Reading a Helical Binding Site, One Replacement at a Time

The most distinctive residue of this site is a histidine just past a short proline–tyrosine loop. It offers a ring to rest against and polar atoms to hydrogen-bond with. The target is a HEAT repeat domain-containing protein from Desulfobacterales, and the binder is a small helical protein of 64 residues. Everything below is computed rather than measured: the complexes are predicted structures, and each outcome is a judgment of the modelled interface. Whether any of these designs really binds is unknown.

Target sequence: MSGLRKLKNEVYTLLARDDGKSFPDEILGYNLKRVVNPLISYIQSCDEHIRARAVVSLGQVVATLADRDMESARVVMRRLMWSLNDESGGIGWGAPESMGEIMAVHGGLAREFHRILISYVDSEGNYLEYEPLRQGAVKGLKRLFAAQPLIMAPYTHLLGTF

Starting binder: MSRALREVMRKIVASYRTGQPDPELVADFRREGKSDEEIAEIIEKKGAHFSGYTDEELERYFAR

Folding the sequences together gives this model.
Amino acid sequence: MSGLRKLKNEVYTLLARDDGKSFPDEILGYNLKRVVNPLISYIQSCDEHIRARAVVSLGQVVATLADRDMESARVVMRRLMWSLNDESGGIGWGAPESMGEIMAVHGGLAREFHRILISYVDSEGNYLEYEPLRQGAVKGLKRLFAAQPLIMAPYTHLLGTF
Amino acid sequence: MSRALREVMRKIVASYRTGQPDPELVADFRREGKSDEEIAEIIEKKGAHFSGYTDEELERYFAR
Repeated sequence: MSGLRKLKNEVYTLLARDDGKSFPDEILGYNLKRVVNPLISYIQSCDEHIRARAVVSLGQVVATLADRDMESARVVMRRLMWSLNDESGGIGWGAPESMGEIMAVHGGLAREFHRILISYVDSEGNYLEYEPLRQGAVKGLKRLFAAQPLIMAPYTHLLGTF
Repeated sequence: MSRALREVMRKIVASYRTGQPDPELVADFRREGKSDEEIAEIIEKKGAHFSGYTDEELERYFAR
């Protein structure tokens, strides 16, 4: 367990730097499966600098996992989805936005999971009743529409409803 | 909103209005794994939805 606390502290230090980048690329030098855990913790941060860089970092880490071992990336996507389930016992802060970022940087994951993210803002789908969480889904969808226009083109009529 | 999304949607609307699918748009959708039937449906439905928009209205829509 001391190794996990050390990893979490190292990730925080990298996220906290004011280096002018959207994320610290040193994150990609870690064991990617292990670094996911602290990043999921930090996408929930009240510190906007930490939270925003954690979201982009998680996107890069999961996209890299998907290129190497797609099932490992799918596991992370399902963890984010589970955190939004009422039975998880958590709120799921940062999860919908992170799903959007991950799919924005990896088309294969976007192909598999885009409908789930859409469902979070769809009144007939898995609509997120808690507005701050739903606004995260909107932010993720806007990121996804911009980055994956061919996948998202069939859904562009929904942009006017957000 | 990205220039890439706007360009894809401009091609969809133009394809609908002319009745002649843009060949680059069709090629891009095919590379994404869409069938010709799916491509035709996207053009029909999204083209119809946005066909009444002026260029300025489309730009504002996709700027949000």

The histidine is the target's H157. Before it come P154 and Y155 in the loop, and after it a helix running through L159 and G160. Nearby lie the greasy residues F145, A146, P149, L150, I151 and A153, with the positive charge of R111 at one side. The binder meets this surface with all four of its helices. Each mutant below is compared with the current lead, the best design so far, which at first is the starting binder.

1. Y61→R in the binder is expected to lower affinity for the target, and by a large margin. Y61 sits on helix 4. In the current lead its side chain hydrogen-bonds to the backbone of the target's T156, H157 and G160, and its ring rests against L159 and G160. The model cannot place R61 with any confidence, so none of those contacts can be counted on. A likely reason is that arginine, though polar, has no aromatic ring to cover L159. The lead is unchanged.

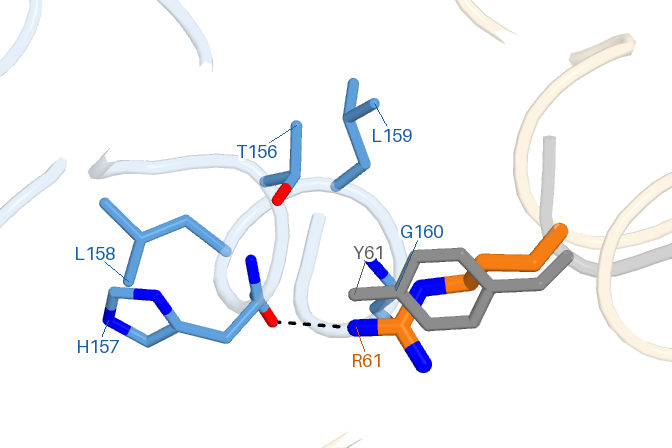
Y61→R on the binder (old side chain gray, new one orange), with the target's T156, H157, L158, L159 and G160 in blue. In every panel, a dashed line is a polar contact in that particular model; a bond that most other predictions lack is treated as absent in the text.

2. Here's my read on A4→R: probably no real difference in affinity. A4 lies on helix 1, where its small side chain only grazes the target's A146 and P149. R4 reaches further, hydrogen-bonding to the backbone of A147 and resting against P149. Elsewhere, the binder's M9 loses its contact with A153. The new contacts may simply be offset by that loss. With no predicted gain, the replacement is not carried forward.

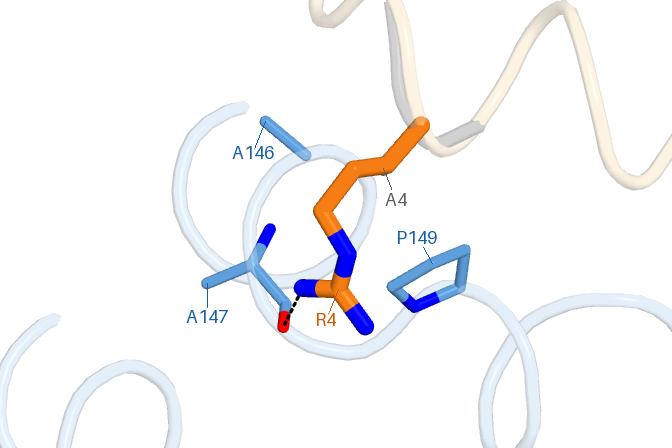
A4→R on the binder, with the target's A146, A147 and P149.

3. The K46→L variant is thought to leave this binder much less able to bind the target. K46, on helix 3, rests against P154 while its side chain hydrogen-bonds to the P154 backbone and to the side chain of H157. L46 still touches P154 and H157, but both hydrogen bonds are gone. The binder's M1, V8 and M9 also lose contacts, with A146, P149 and A153 respectively. The likely cause is that leucine is greasy and cannot hydrogen-bond through its side chain. K46 stays in the lead.

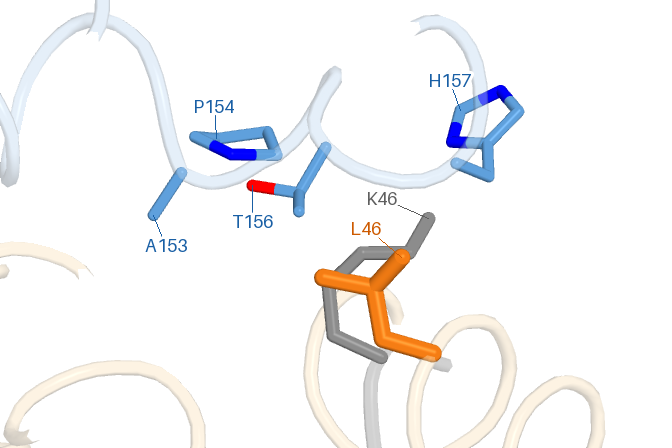
K46→L on the binder, with the target's A153, P154, T156 and H157.

4. F29→V in the binder is expected to lower affinity for the target, again by a large margin. F29 is on helix 2, its ring set against the target's L150 and A153. V29 has no reliable predicted position, so that coverage can no longer be assumed. Valine is also greasy, which suggests that size matters here: it is smaller than phenylalanine and probably fills the space less well. The lead keeps F29.

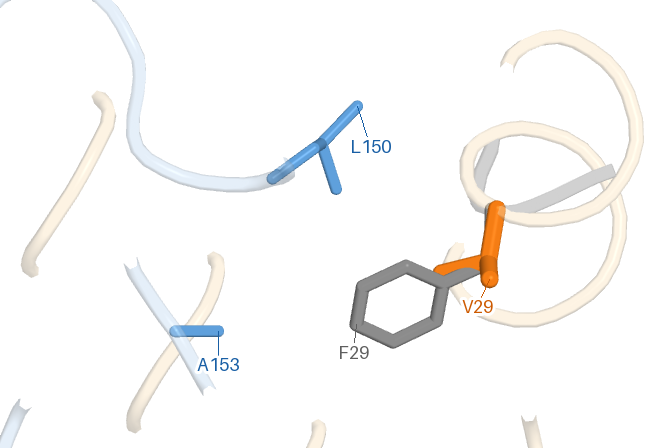
F29→V on the binder, the mutant laid onto the earlier design's pose, with the target's L150 and A153.

5. Here's my read on A4→V: probably a loss in affinity. This is the helix 1 position already tried with arginine. V4 makes a firmer contact with the target's P149 than A4 does, while the binder's M9 loses A153, just as it does beside R4. One difference is that valine's side chain cannot form the hydrogen bond that R4 makes, so it may have nothing to offset the loss. A4 remains.

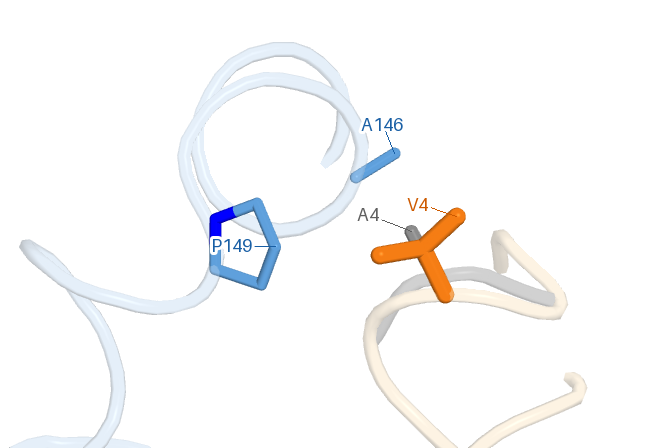
A4→V on the binder, with the target's A146 and P149.

6. The K46→Q variant is thought to leave this binder better able to bind the target. K46 bonds to the P154 backbone and the H157 side chain. Q46 keeps both hydrogen bonds and the contact with P154, and adds a bond to the H157 backbone. The binder's F50 now rests against H157 as well, though M1 loses A146 and F62 loses L159. Glutamine is polar but uncharged, and probably suits this spot because it can hydrogen-bond to both loop and histidine. K46→Q is carried forward into the new current lead.

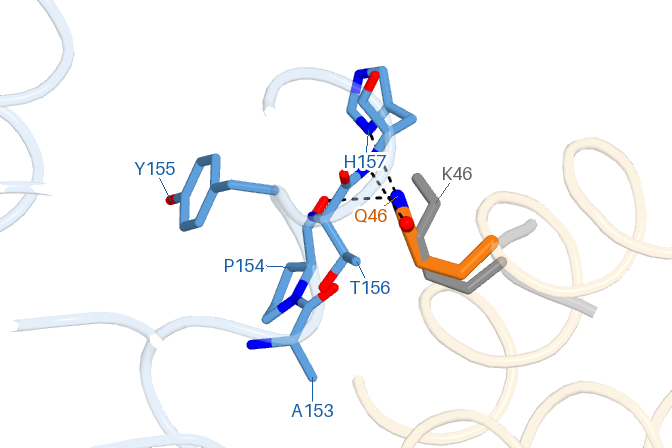
K46→Q on the binder, with the target's A153, P154, Y155, T156 and H157.

7. F50→Q/F62→L in the binder is expected to lower affinity for the target, by a large margin. F50, on helix 3, lies against the target's T156 and H157; F62, on helix 4, lies against T156. Neither Q50 nor L62 has a trustworthy predicted position. Both replacements remove an aromatic ring, which probably weakens the cover over T156, but the pair was made together and the loss cannot be assigned to either one. Both phenylalanines stay.

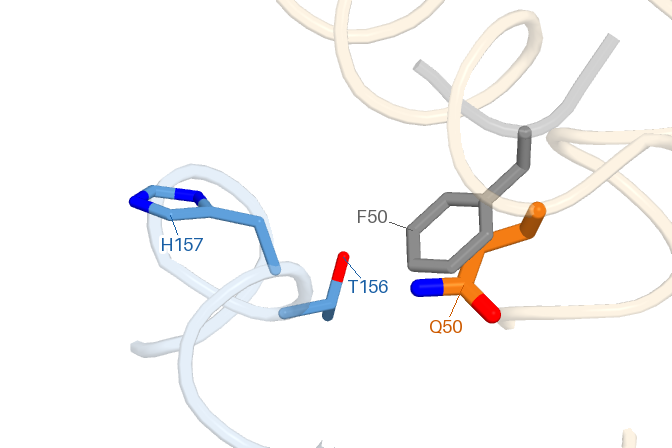
The F50→Q part of the double mutant, with the target's T156 and H157.

8. Here's my read on Y61→R, now beside Q46: probably a large loss in affinity. In this lead Y61 hydrogen-bonds to the backbone of the target's T156, H157, L159 and G160, and rests against T156, L159 and G160. R61 is placed this time, but keeps only the bond to the L159 backbone. M1 also loses L159, and M9 loses A153. A single hydrogen bond probably cannot make up for the missing ring and its contacts. Y61 stays.

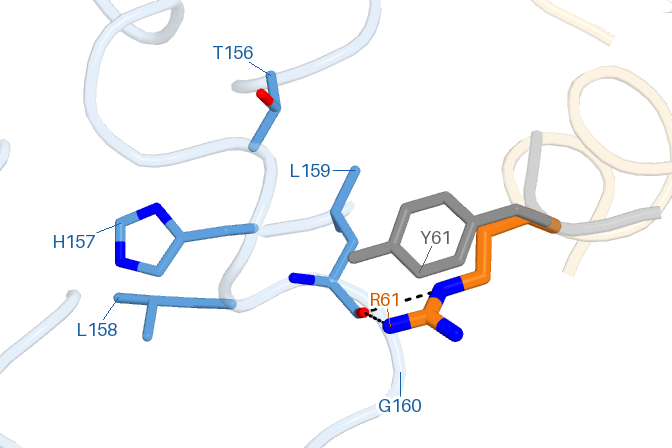
Y61→R on the binder carrying Q46, with the target's T156, H157, L158, L159 and G160.

9. The E32→A variant is thought to leave this binder less able to bind the target. E32, on helix 2, forms a salt bridge with the target's R111 and touches I151. A32 touches L150 instead, and the salt bridge is gone; M9 also loses A153. The plainest inference is charge: alanine is neutral and cannot pair with the positive R111. The lead keeps E32.

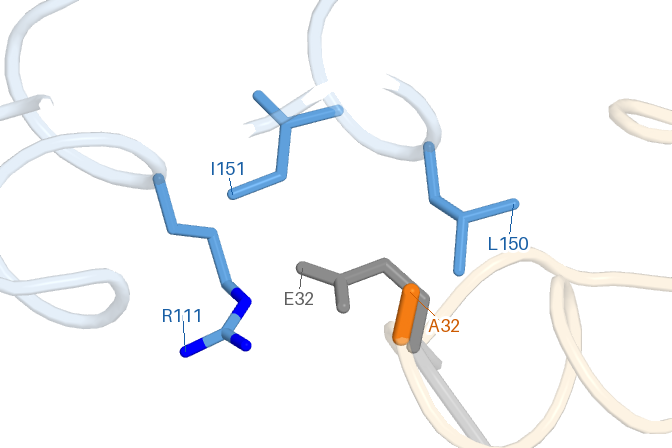
E32→A on the binder, with the target's R111, L150 and I151.

10. H49→N in the binder is expected to lower affinity for the target. H49 sits on helix 3 with its ring against the target's H157. N49 hardly reaches that residue. Two neighbors suffer too: M9 loses A153, and Q46 loses its bond to the H157 backbone. Asparagine is polar but smaller and has no ring, which probably explains the weaker contact with H157. H49 stays.

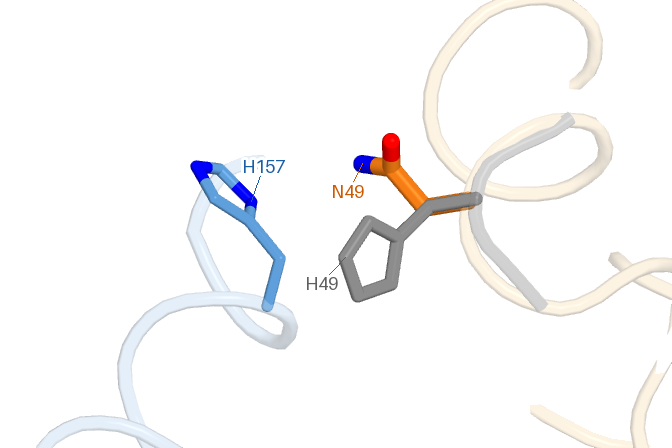
H49→N on the binder, with the target's H157.

11. Here's my read on K34→F/I42→V: probably a gain in affinity. K34 is in the loop after helix 2 and only brushes the target's L150, whereas F34 rests against L150, I151 and P154. On helix 3, I42 touches P154, and V42 touches both P154 and A153. A large greasy ring plausibly suits the greasy patch beside F34, but the two replacements came together and their shares are unknown. Both are carried forward, joining Q46 in the new current lead.

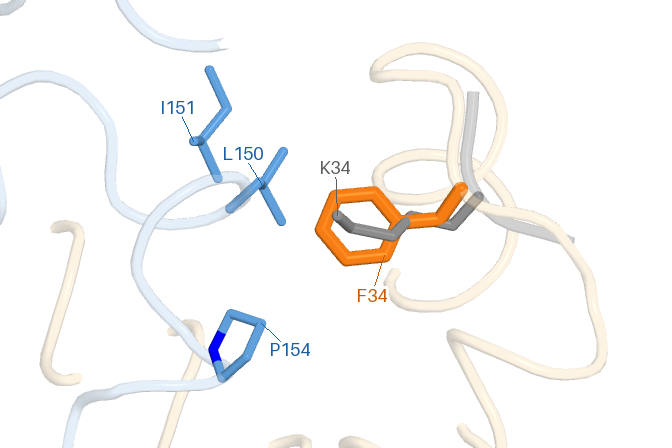
The K34→F part of the double mutant, with the target's L150, I151 and P154.

12. The Q46→I/F50→L variant is thought to leave this binder less able to bind the target. Q46 hydrogen-bonds to the P154 backbone and to both the backbone and side chain of H157. I46 makes none of these bonds and only touches P154 and T156. L50 keeps F50's contact with T156 but loses H157. M1 also loses L159, and Y61 its bond to the H157 backbone. Isoleucine's greasy side chain cannot hydrogen-bond, a probable factor, though L50 may share the blame. Neither is kept.

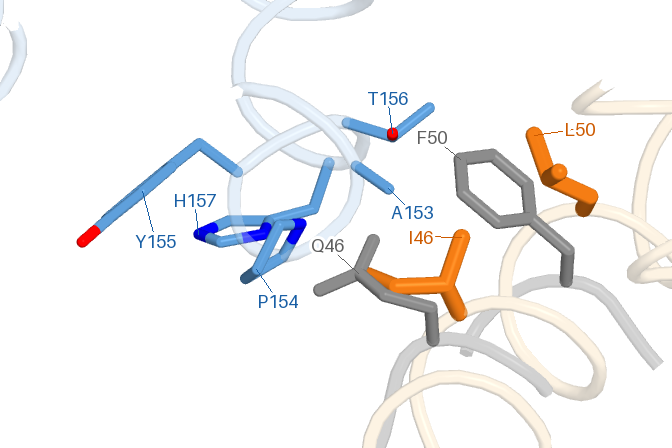
Q46→I/F50→L on the binder, with the target's A153, P154, Y155, T156 and H157.

13. Q46→L in the binder is expected to lower affinity for the target by a large margin. Here helix 3 changes at this one position only. Q46's hydrogen bonds to P154 and H157 are lost from view, because the model gives L46 no dependable position. As with L46 in place of lysine, the likely problem is a greasy side chain where a polar one had been hydrogen-bonding. Q46 stays in the lead.

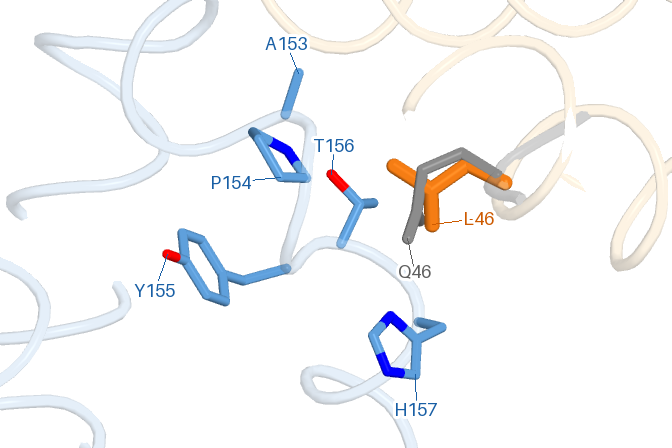
Q46→L on the binder, the mutant laid onto the earlier design's pose, with the target's A153, P154, Y155, T156 and H157.

14. Here's my read on R6→Y: probably a gain in affinity. R6 is on helix 1 and has no lasting contact with the target, and neither does Y6. The changes appear elsewhere: M1 now touches the target's K142 and Q46 bonds to the T156 side chain, while Y61 loses its bond to the H157 backbone and its contact with G160. These mixed shifts do not explain the result. R6→Y is carried forward, alongside F34, V42 and Q46, in the new current lead.

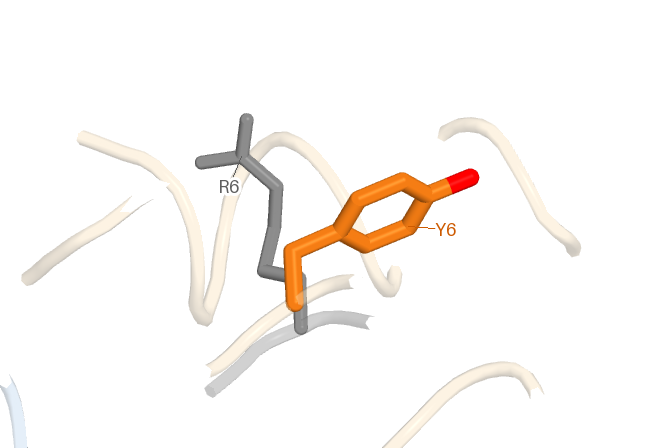
R6→Y on the binder, where no target residue is close enough to be drawn.

15. The Q46→L variant, now beside Y6, is thought to leave this binder much less able to bind the target. In this lead Q46 hydrogen-bonds to the backbone of P154 and H157 and to the side chains of T156 and H157. L46 again has no dependable position. Whatever its pose, leucine's side chain cannot replace those bonds, which is the probable reason for the loss. Q46 is retained.

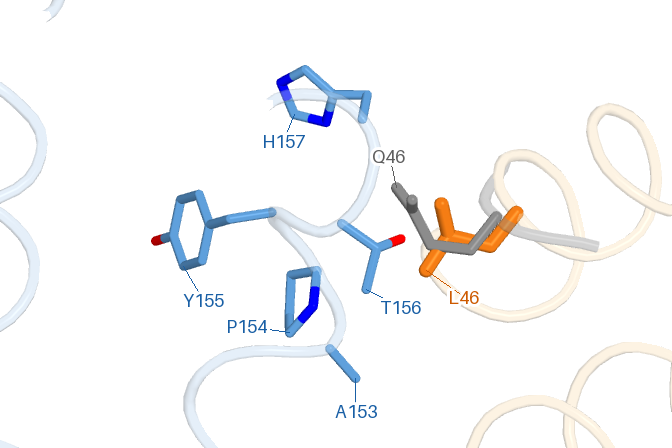
Q46→L on the binder carrying Y6, with the target's A153, P154, Y155, T156 and H157.

16. F62→Y in the binder is expected to lower affinity for the target. F62, on helix 4, rests against T156 and L159; Y62 leaves T156 and only skims L159. Y61 regains bonds to the backbone of T156 and H157 and its contact with G160, but Q46 loses its bond to T156. Tyrosine keeps the ring and adds a polar hydroxyl, which may sit poorly against greasy L159. F62 stays.

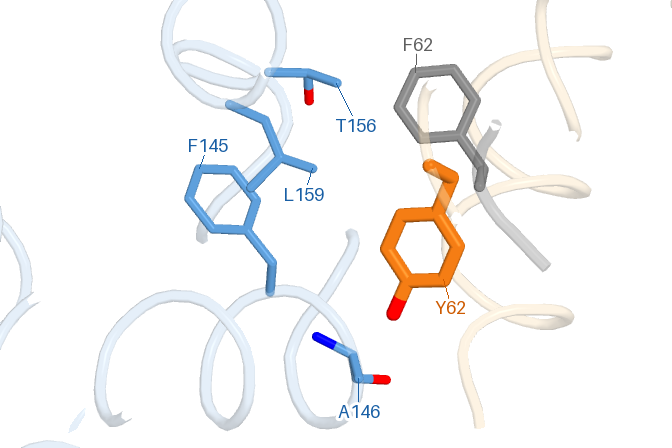
F62→Y on the binder, with the target's F145, A146, T156 and L159.

17. Here's my read on E32→S: probably no real difference in affinity. E32 pairs with R111 through a salt bridge and touches L150 and I151. S32 loses all of that, but its own backbone hydrogen-bonds to R111. This remaining link may compensate in part, which A32 lacked. The outcome is level, so E32 stays in the lead.

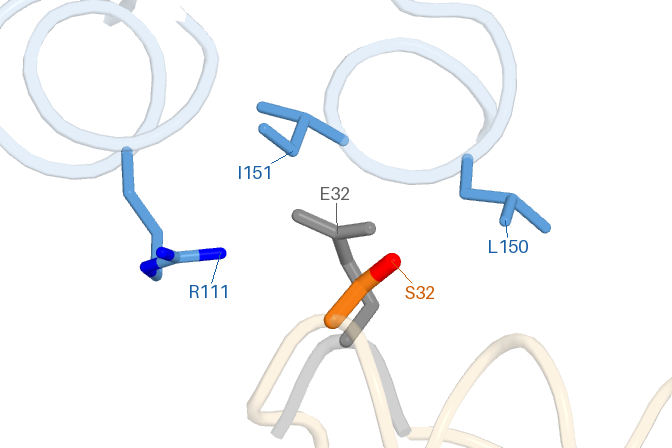
E32→S on the binder, with the target's R111, L150 and I151.

18. The A4→V variant, now in the improved background, is thought to leave this binder less able to bind the target. A4 grazes P149, and V4 rests against it properly. Y61 also gains bonds to the backbone of T156 and H157 and a contact with G160, while M1 loses K142. On balance these contacts do not explain the predicted loss. A4 stays.

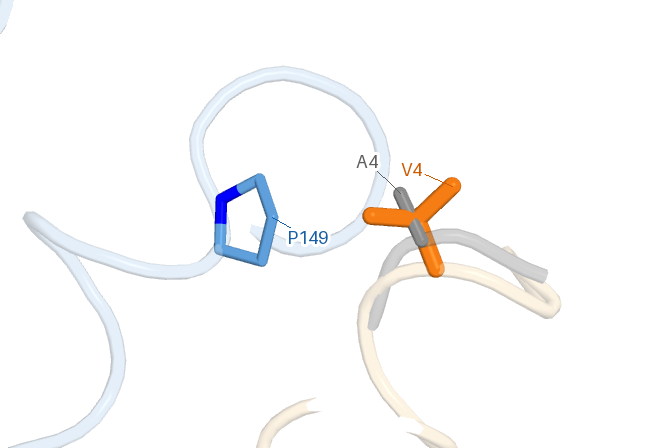
A4→V on the binder carrying Y6, with the target's P149.

19. M9→I in the binder is expected to leave affinity for the target intact. M9, on helix 1, rests against T156, and so does I9. L5 gains T156, and Y61 gains bonds to the backbone of T156 and H157; against this, M1 and F62 lose L159, and Q46 loses its bond to T156. Both side chains are greasy, which probably makes them interchangeable here. M9 is kept.

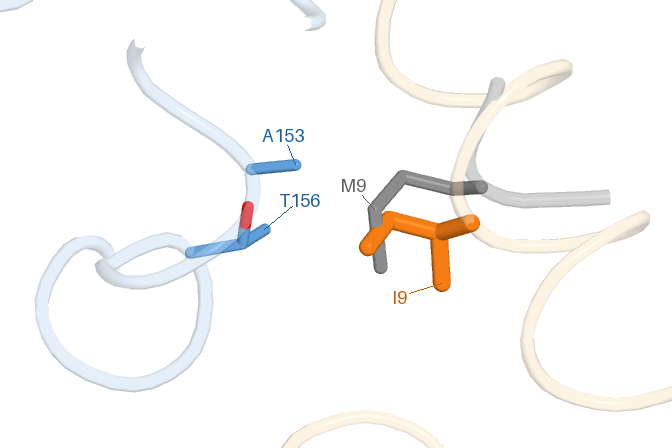
M9→I on the binder, with the target's A153 and T156.

The overall best design is therefore the lead carrying R6→Y, K34→F, I42→V and K46→Q, predicted to be far better than the starting binder.

Final binder: MSRALYEVMRKIVASYRTGQPDPELVADFRREGFSDEEIAEVIEKQGAHFSGYTDEELERYFAR

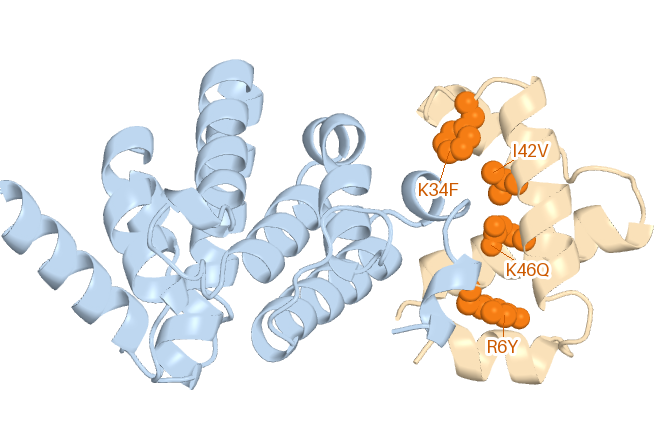
The whole final complex, target pale blue and binder pale orange, with the side chains that differ from the start as orange spheres.

What does this target want from a binder? The predictions favor a polar side chain at position 46, able to hydrogen-bond with the P154 loop and H157. Glutamine does better than lysine, and leucine does badly in every background tried. Position 61 calls for tyrosine, which combines a ring with hydrogen bonding; arginine fails twice. Position 29 wants a full-sized phenylalanine over L150 and A153, and position 49 favors histidine over asparagine beside H157.

Aromatic rings also seem to suit positions 50 and 62 around T156. At 62, even tyrosine is predicted to be worse than phenylalanine; at 50, the evidence comes only from paired replacements. Opposite R111, glutamate is a sound choice at 32; serine is tolerated, but alanine is not favored. Position 4 is best left small: arginine is neutral there, while valine loses twice. Position 9 accepts methionine or isoleucine.

Phenylalanine at 34 and valine at 42 are favored as a pair, with their separate effects unresolved. Tyrosine at 6 helps in the predictions without touching the target, so it is a result to keep rather than a rule to generalize. Above all, avoid greasy side chains where the loop and H157 offer hydrogen bonds, and avoid trading away the rings that cover T156 and L159.